# A minibinder for a leucine-rich repeat protein, side chain by side chain

The target was the leucine-rich repeat protein soc-2 homolog from Cucujiformia, possibly just one domain of it, and the binder was a 75-residue miniprotein.

Target sequence: MSLKNFSSLSHLTKLDLSKNELRELPEDFGNLVKLKYLDLYQNQLQHLPLSFSKLKDLKWLDLKDNPLVPTVAKVAGPCLDTKQCQSCARDVVNFFVRLEKQVNSELESRNKTRQKQLEINQQKKQEEKKGKKKEKQKQNRKL

Starting binder sequence: MMKITFILKNKKGKKTEYEVYIEREGPNDIELKMIRIKSESDEPPSGKTLELIIIKAVSLVLLFPGQDITVFIPV

Backbone model:
């Protein structure tokens, strides 16, 4: 087990990182899988890492006073009281769960399209090869 | 409350200093009340540097509670 990433902190349940002027979080932040309380108040975050989908136990999240992009800001809400911070935790995690599913579905669709195109190209080459063989055979017969 | 001074030195010899104030809530090691990071340069840590700082700070608050510590980290 590596001590160089957040998996080593998977027991942590409460973390207050407010007022740190943070512009980003680590990409594997969601590896804090037992986190129940997260305070990110008054930072400089525009986005959150996709790994937020892993914070299944999160019950309270404060994202107030961050320059979040509109798509995340709408989901986060105003975070002005306990109930709003509880809704923020639920709604933000659910948003990233849906986003992760969309990303996985898009990758699967691209793989299917690429495989389909490879099969079409192989068939095209085979049909082109057959056509050239038939054209040569017809020419030789007339002669 | 614990103060940890992180001094990160890159391969070119440049030093970046972060003063980290960390406090845990209660007697167990699973709840952290506050982590405040003060940068000498007023630049916040990157995601990778933040991860390193948090991992080390959590370990140190458990091992040396209430002691002010300076940590030198080659990066």
């Amino acid at each position: 087990m590596s001590l160089k990433n957040f998996s080593s902190l998977s027991h942590l349940t409460k973390l207050d990182l407010s007022k740190n002027e943070l512009r980003e979080l680590p990409e594997d932040f969601g590896n804090l899988v037992k986190l129940k309380y997260l305070d990110l108040y008054q930072n400089q975050l525009q986005h959150l890492p996709l790994s937020f989908s892993k914070l299944k136990d999160l019950k309270w999240l404060d994202l107030k006073d961050n320059p979040l992009v509109p798509t995340v800001a709408k989901v986060a809400g105003p975070c002005l009281d306990t109930k709003q911070c509880q809704s923020c935790a639920r709604d933000v995690v659910n948003f990233f769960v849906r986003l992760e599913k969309q990303v996985n579905s898009e990758l699967e669709s691209r793989n299917k399209t690429r495989q389909k195109q490879l099969e079409i190209n192989q068939q095209k080459k085979q049909e082109e090869k057959k056509g050239k063989k038939k054209e040569k055979q017809k020419q030789n017969r007339k002669l | 409350m614990m103060k940890i001074t992180f001094i990160l030195k890159n391969k070119k010899g440049k030093k970046t200093e972060y003063e980290v104030y960390i406090e845990r809530e209660g007697p167990n090691d699973i709840e952290l009340k506050m982590i405040r990071i003060k940068s000498e340069s007023d630049e916040p840590p990157s995601g990778k540097t933040l991860e390193l700082i948090i991992i080390k700070a959590v370990s140190l608050v458990l091992l040396f509670p209430g002691q002010d510590i300076t940590v030198f980290i080659p990066v």

The site lay within the target's first 29 residues. The binder's third strand ran alongside the short target strand from Lys14 to Asp16, joined to it by backbone hydrogen bonds. The binder's first helix covered a largely hydrophobic patch that included the target's Phe6, Leu9, Leu22 and Pro26, while the loop preceding that helix met the target's Glu21 to Arg23.

Every structure and binding outcome here was predicted by computation, and none was measured. Each variant was built on the best design so far, called the baseline, and compared with it.

## The helix and its neighboring strand

The first variant had leucine in place of Ile30, proline in place of Leu50 and aspartate in place of Glu51. Strand residue Ile30 had rested against the target's His11 and Thr13 and made backbone hydrogen bonds there. In the helix, Leu50 had touched the target's Leu22, Leu25 and Pro26, and Glu51 had lain against its Phe6 and Pro26, hydrogen bonding to the Phe6 backbone.

These changes were predicted to hurt binding severely, and no reliable model of the complex emerged. Proline lacks the backbone NH that a helix needs, making it a natural suspect, but the three changes could not be judged separately.

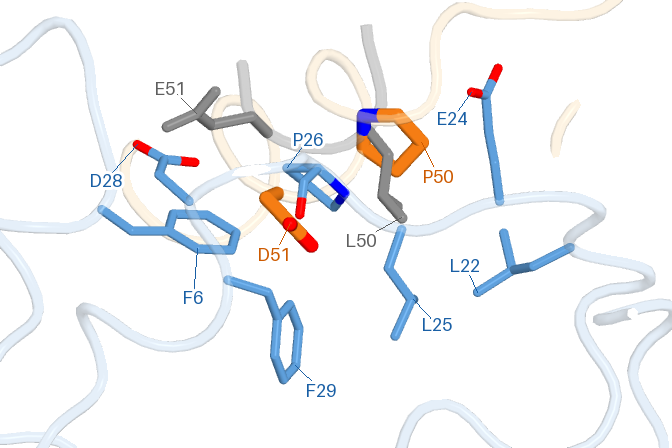
Aspartate in place of Glu51 and proline in place of Leu50, laid onto the earlier pose near the target's Phe6, Leu22 and Pro26, with old side chains gray, new ones orange and target residues blue. Here and below, any dashes link polar atoms that lie close in one sampled model; the discussion ignores those that don't recur across predictions.

The next variant carried only aspartate in place of Glu51. Besides touching the target's Phe6 and Pro26, the glutamate had sat close to a like charge, the target's Asp28.

The computed verdict was strongly detrimental, again without a dependable pose. Aspartate keeps the negative charge but is one carbon shorter and less comfortable in a helix, so it may have sacrificed the contacts without relieving the repulsion. The starting design remained the baseline.

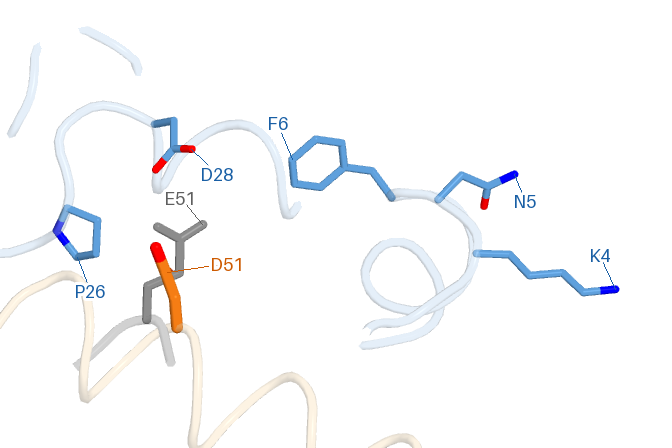
Aspartate in place of Glu51, with the target's Phe6, Pro26 and Asp28.

Near the start of the helix, alanine was tried in place of Gly47, which had made a backbone hydrogen bond to the target's Glu24.

The predicted interface was better than the baseline's. Ala47 kept that bond and added contact with the target's Glu24 and Pro26. Its methyl group probably filled a small gap, and alanine also favors helices more than glycine does. Elsewhere, the binder's Asn28 and Asp29 gained hydrogen bonds to the target's His11 and Thr13, while a few strand contacts disappeared, including the salt bridge from binder Glu25 to target Lys14. Ala47 was carried forward.

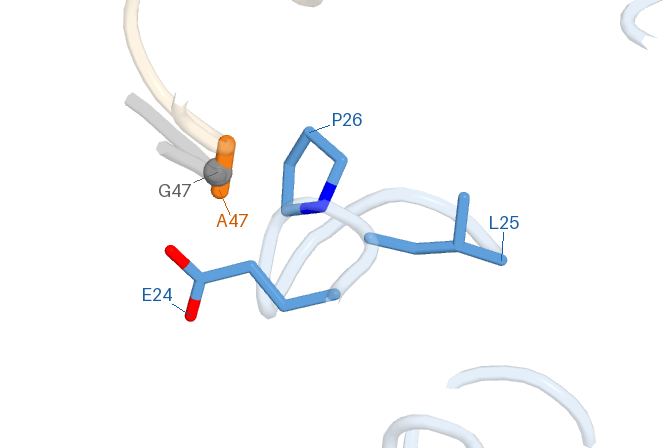
Alanine in place of Gly47, beside the target's Glu24, Leu25 and Pro26.

## Along the strand and at the start of the helix

One variant combined histidine in place of Asp29, histidine in place of Lys33 and serine in place of Arg36. These strand residues had supplied, respectively, a hydrogen bond to the target's Thr13, a salt bridge to its Asp16 and a backbone hydrogen bond to its Asn20.

This variant was predicted to bind much worse. His29 preserved the bond to Thr13, but His33 and Ser36 hardly reached their target partners. Losing two long, positive side chains near the target's acidic Asp16 and Glu21 was a plausible cause, although neither loss was tested alone.

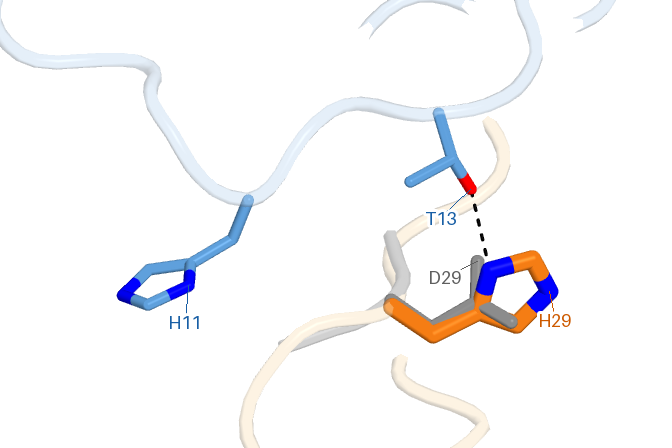
Histidine in place of Asp29, near the target's His11 and Thr13.

Back in the helix came leucine in place of Ala47, whose methyl group had nestled against the target's Glu24 and Pro26.

The change was expected to weaken binding greatly, and the complex could not be modelled with confidence. The likely explanation was crowding, since a gap that suits a methyl group need not hold a branched, four-carbon side chain.

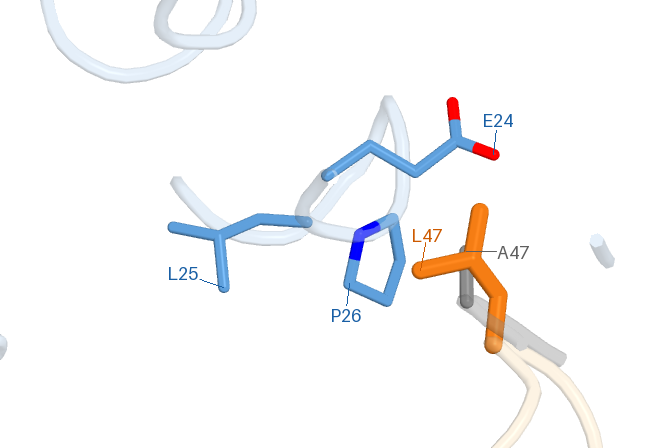
Leucine in place of Ala47, with the target's Glu24, Leu25 and Pro26.

Next was glutamate in place of Ile30. In this baseline, the isoleucine had leaned on the target's His11 and Leu12 while its backbone paired with His11, Thr13 and Lys14.

The prediction judged this highly detrimental. Glu30 only grazed the target's His11, and the backbone bonds at this position were gone. Isoleucine is hydrophobic and branches at its first side-chain carbon, which suits a strand. A flexible, charged replacement probably could not hold this stretch against the target.

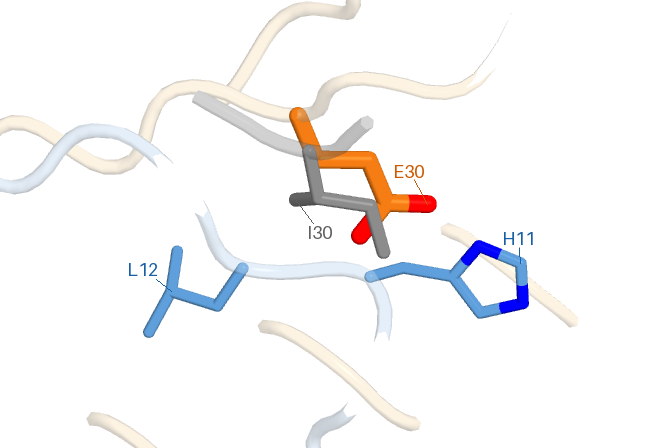
Glutamate in place of Ile30, near the target's His11 and Leu12.

Another variant brought together alanine in place of Ile30, leucine in place of Arg36 and aspartate in place of Glu51. The original residues had contacted the target around His11, at Asn20 and at Phe6, respectively.

Its computed interface was far poorer than the baseline's, with no trustworthy pose. Asp51 had already been damaging alone in the starting design, so the result said little about Ala30 or Leu36. The baseline still differed from the start only by Ala47.

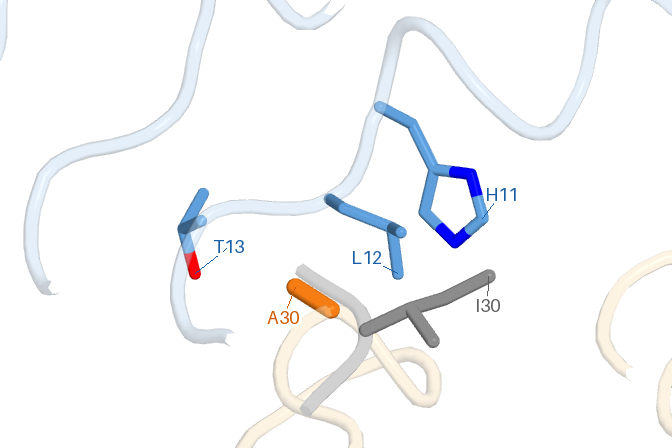
Alanine in place of Ile30, with the target's His11, Leu12 and Thr13.

## The loop and the helix face

In the binder's loop, asparagine was tried in place of Pro44, which had lain against the target's Glu21 and Arg23.

The variant was predicted to bind less well. Asn44 still touched the target's Glu21 and formed a hydrogen bond to its backbone, but lost contact with Arg23. An exposed hydrogen bond competes with water, and this one may have been worth less than the ring's contact with the arginine.

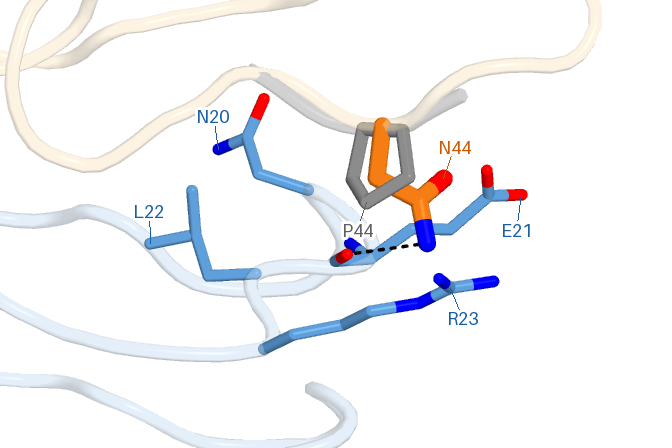
Asparagine in place of Pro44, beside the target's Glu21, Leu22 and Arg23.

Then came lysine in place of Ala47, the helix residue that touched the target's Pro26 and made a backbone hydrogen bond to its Glu24.

In the model, this change hurt binding badly. Lys47 formed salt bridges with the target's Glu24 and Glu27 and touched Leu25 and Pro26, yet the backbone bond was lost, as was the binder's Asp29 contact with target Thr13. As with leucine, a large side chain probably kept the helix from seating properly, and complementary charge did not compensate.

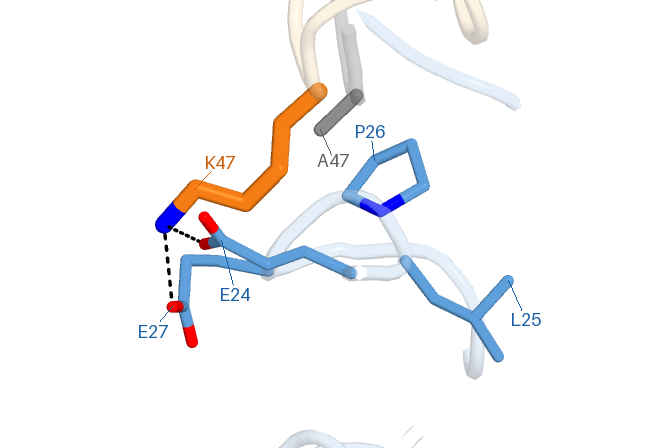
Lysine in place of Ala47, among the target's Glu24, Pro26 and Glu27.

The following variant had methionine in place of Pro45, lysine in place of Glu51 and glutamate in place of Ser59. Loop residue Pro45 had touched the target's Leu22. In the helix, Glu51 had rested on the target's Phe6 near Asp28, and Ser59 had only brushed its Leu3.

The computed verdict was beneficial. Met45 maintained contact with Leu22, and Glu59 settled against Leu3. Lys51 lay across the target's Phe6 and Pro26 and made a salt bridge with Asp28. Turning repulsion into attraction while keeping a long side chain was an appealing explanation, but no variant isolated it. All three changes joined Ala47 in the new baseline.

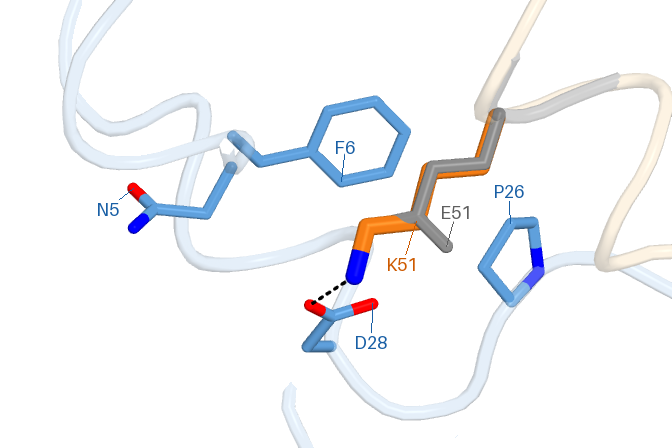
Lysine in place of Glu51, with the target's Phe6, Pro26 and Asp28.

## The strand pairing and the rim of the site

On this baseline, glutamine was tried in place of Ile30, which still contacted the target's His11 and Leu12 and took part in the backbone pairing.

The modelled interface was much worse than the baseline's. The pose shifted, leaving Gln30 with a backbone bond to the target's His11. The binder's Leu32 now paired with target His11 and Thr13 instead of Lys14, suggesting that the strand had slipped. Because glutamine is neutral, charge alone was unlikely to explain the earlier glutamate result.

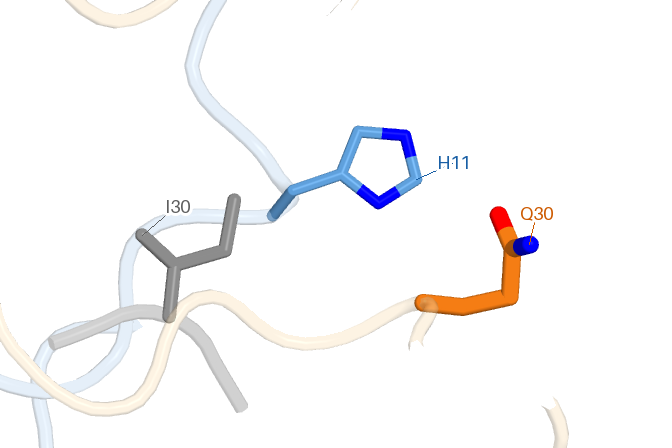
Glutamine in place of Ile30 near the target's His11, with the old binder laid onto the new pose.

In the loop came tyrosine in place of Pro44, whose contact in this baseline was with the target's Arg23.

The variant was predicted to bind about as well, and was not kept. Tyr44 also lay against Arg23. Together with the asparagine result, this suggested that maintaining that contact mattered more than proline's rigidity.

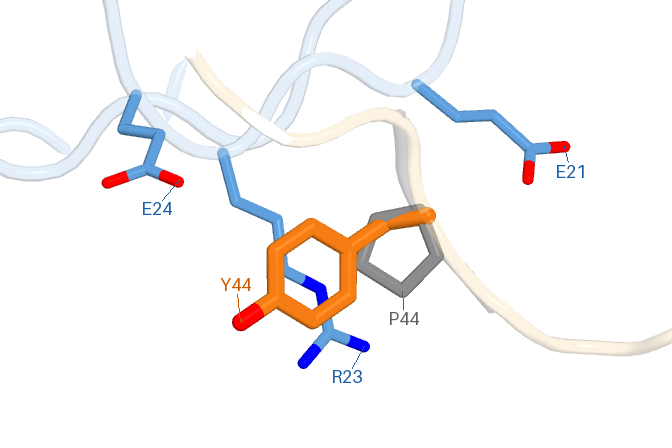
Tyrosine in place of Pro44, near the target's Glu21, Arg23 and Glu24.

A further variant had threonine in place of Glu31, aspartate in place of Ser46 and alanine in place of Glu59. Strand residue Glu31 had touched the target's Lys14, loop residue Ser46 had skimmed its Glu24, and helix residue Glu59 had rested on its Leu3.

Together the changes were computed to be neutral for binding, so the baseline stood. Thr31 still met Lys14 and Asp46 remained marginal. Contact with the target's Leu3 faded at both Ala59 and the binder's Val58, while binder Glu25 regained its salt bridge to target Lys14. Glu59 therefore seemed dispensable, although gains and losses may have cancelled.

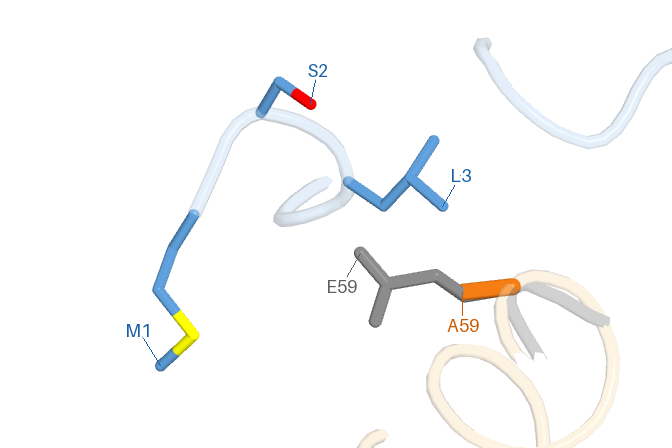
Alanine in place of Glu59, with the target's Met1, Ser2 and Leu3.

On the strand, tyrosine was tried in place of Asp29, which had hydrogen bonded to the target's Thr13.

The prediction found the change inconsequential, and Asp29 was retained. Tyr29 rested against Thr13 without the hydrogen bond, suggesting that either kind of contact could serve here.

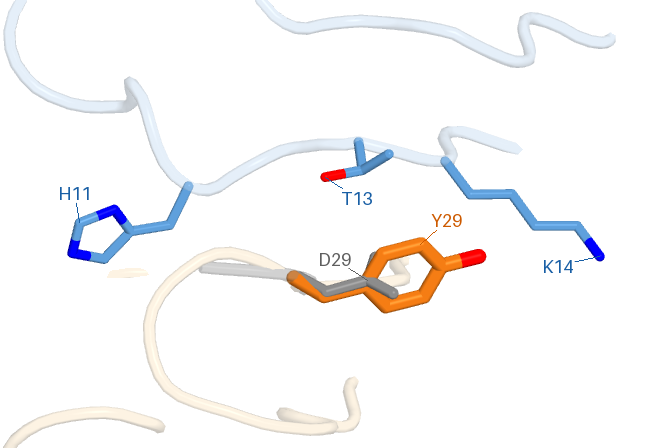
Tyrosine in place of Asp29, beside the target's His11, Thr13 and Lys14.

One position along came threonine in place of Ile30, the residue lying against the target's His11 and Leu12 within the strand pairing.

The predicted interface was worse than the baseline's. The pose moved, Thr30 scarcely touched the target's His11, and the binder's Leu32 lost contact with target Leu15. Threonine branches like isoleucine, which may explain why the penalty was milder than for glutamate or glutamine, but it is smaller and more polar.

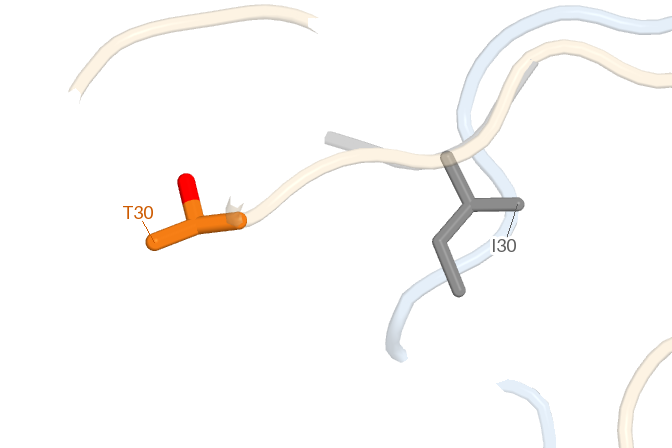
Threonine in place of Ile30, with the old binder laid onto the new pose.

Farther along the strand, leucine was tried in place of Met34. The methionine had touched the target's Leu17 and Asn20, with backbone hydrogen bonds to Asp16 and Asn20.

This variant was expected to bind about equally well, and was not adopted. Leu34 reproduced all those interactions, although the binder's Arg36 lost some contact with target Asn20. A hydrophobic side chain of similar size apparently sufficed.

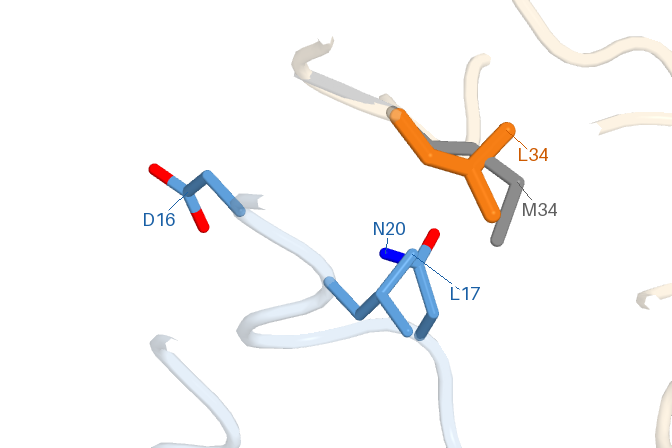
Leucine in place of Met34, with the target's Asp16, Leu17 and Asn20.

## The resulting design

The best design had methionine in place of Pro45, alanine in place of Gly47, lysine in place of Glu51 and glutamate in place of Ser59. It was predicted to bind far better than the start, with a confidently modelled interface.

Final binder sequence: MMKITFILKNKKGKKTEYEVYIEREGPNDIELKMIRIKSESDEPMSAKTLKLIIIKAVELVLLFPGQDITVFIPV

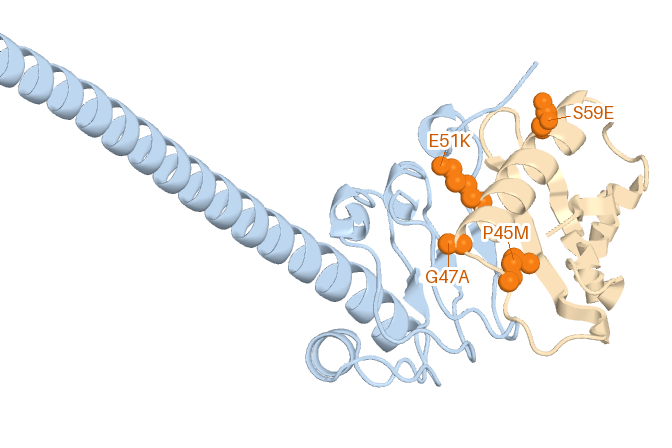
The whole final complex, with the target pale blue, the binder pale orange and the side chains that differ from the start as orange spheres.

## What this target wants from a binder

The predictions favored a binder strand paired with the target from His11 to Asp16. Position 30 was best served by hydrophobic, branched isoleucine, and every polar replacement did worse. Position 34 accepted methionine or leucine against the target's Leu17. Lys33 and Arg36 formed salt bridges with the target's Asp16 and Glu21 and seemed worth keeping, though neither was changed alone.

In the helix, the favored design covered the target's hydrophobic patch with Leu50, Ile54, Ile55 and Val58. Position 47 preferred alanine, which outperformed glycine while staying small enough for the tight space by the target's Glu24 and Pro26. At position 51, a long, positive side chain suited the target's Phe6 and Asp28, although the evidence for lysine came from a combined change.

The rim was more forgiving. Position 29 accepted aspartate or tyrosine, position 44 accepted proline or tyrosine against the target's Arg23, and positions 31, 46 and 59 tolerated a joint change. The predictions argued against polar residues at 30, asparagine at 44, bulk at 47 and aspartate at 51, and against trading a close fit for an extra hydrogen bond or salt bridge.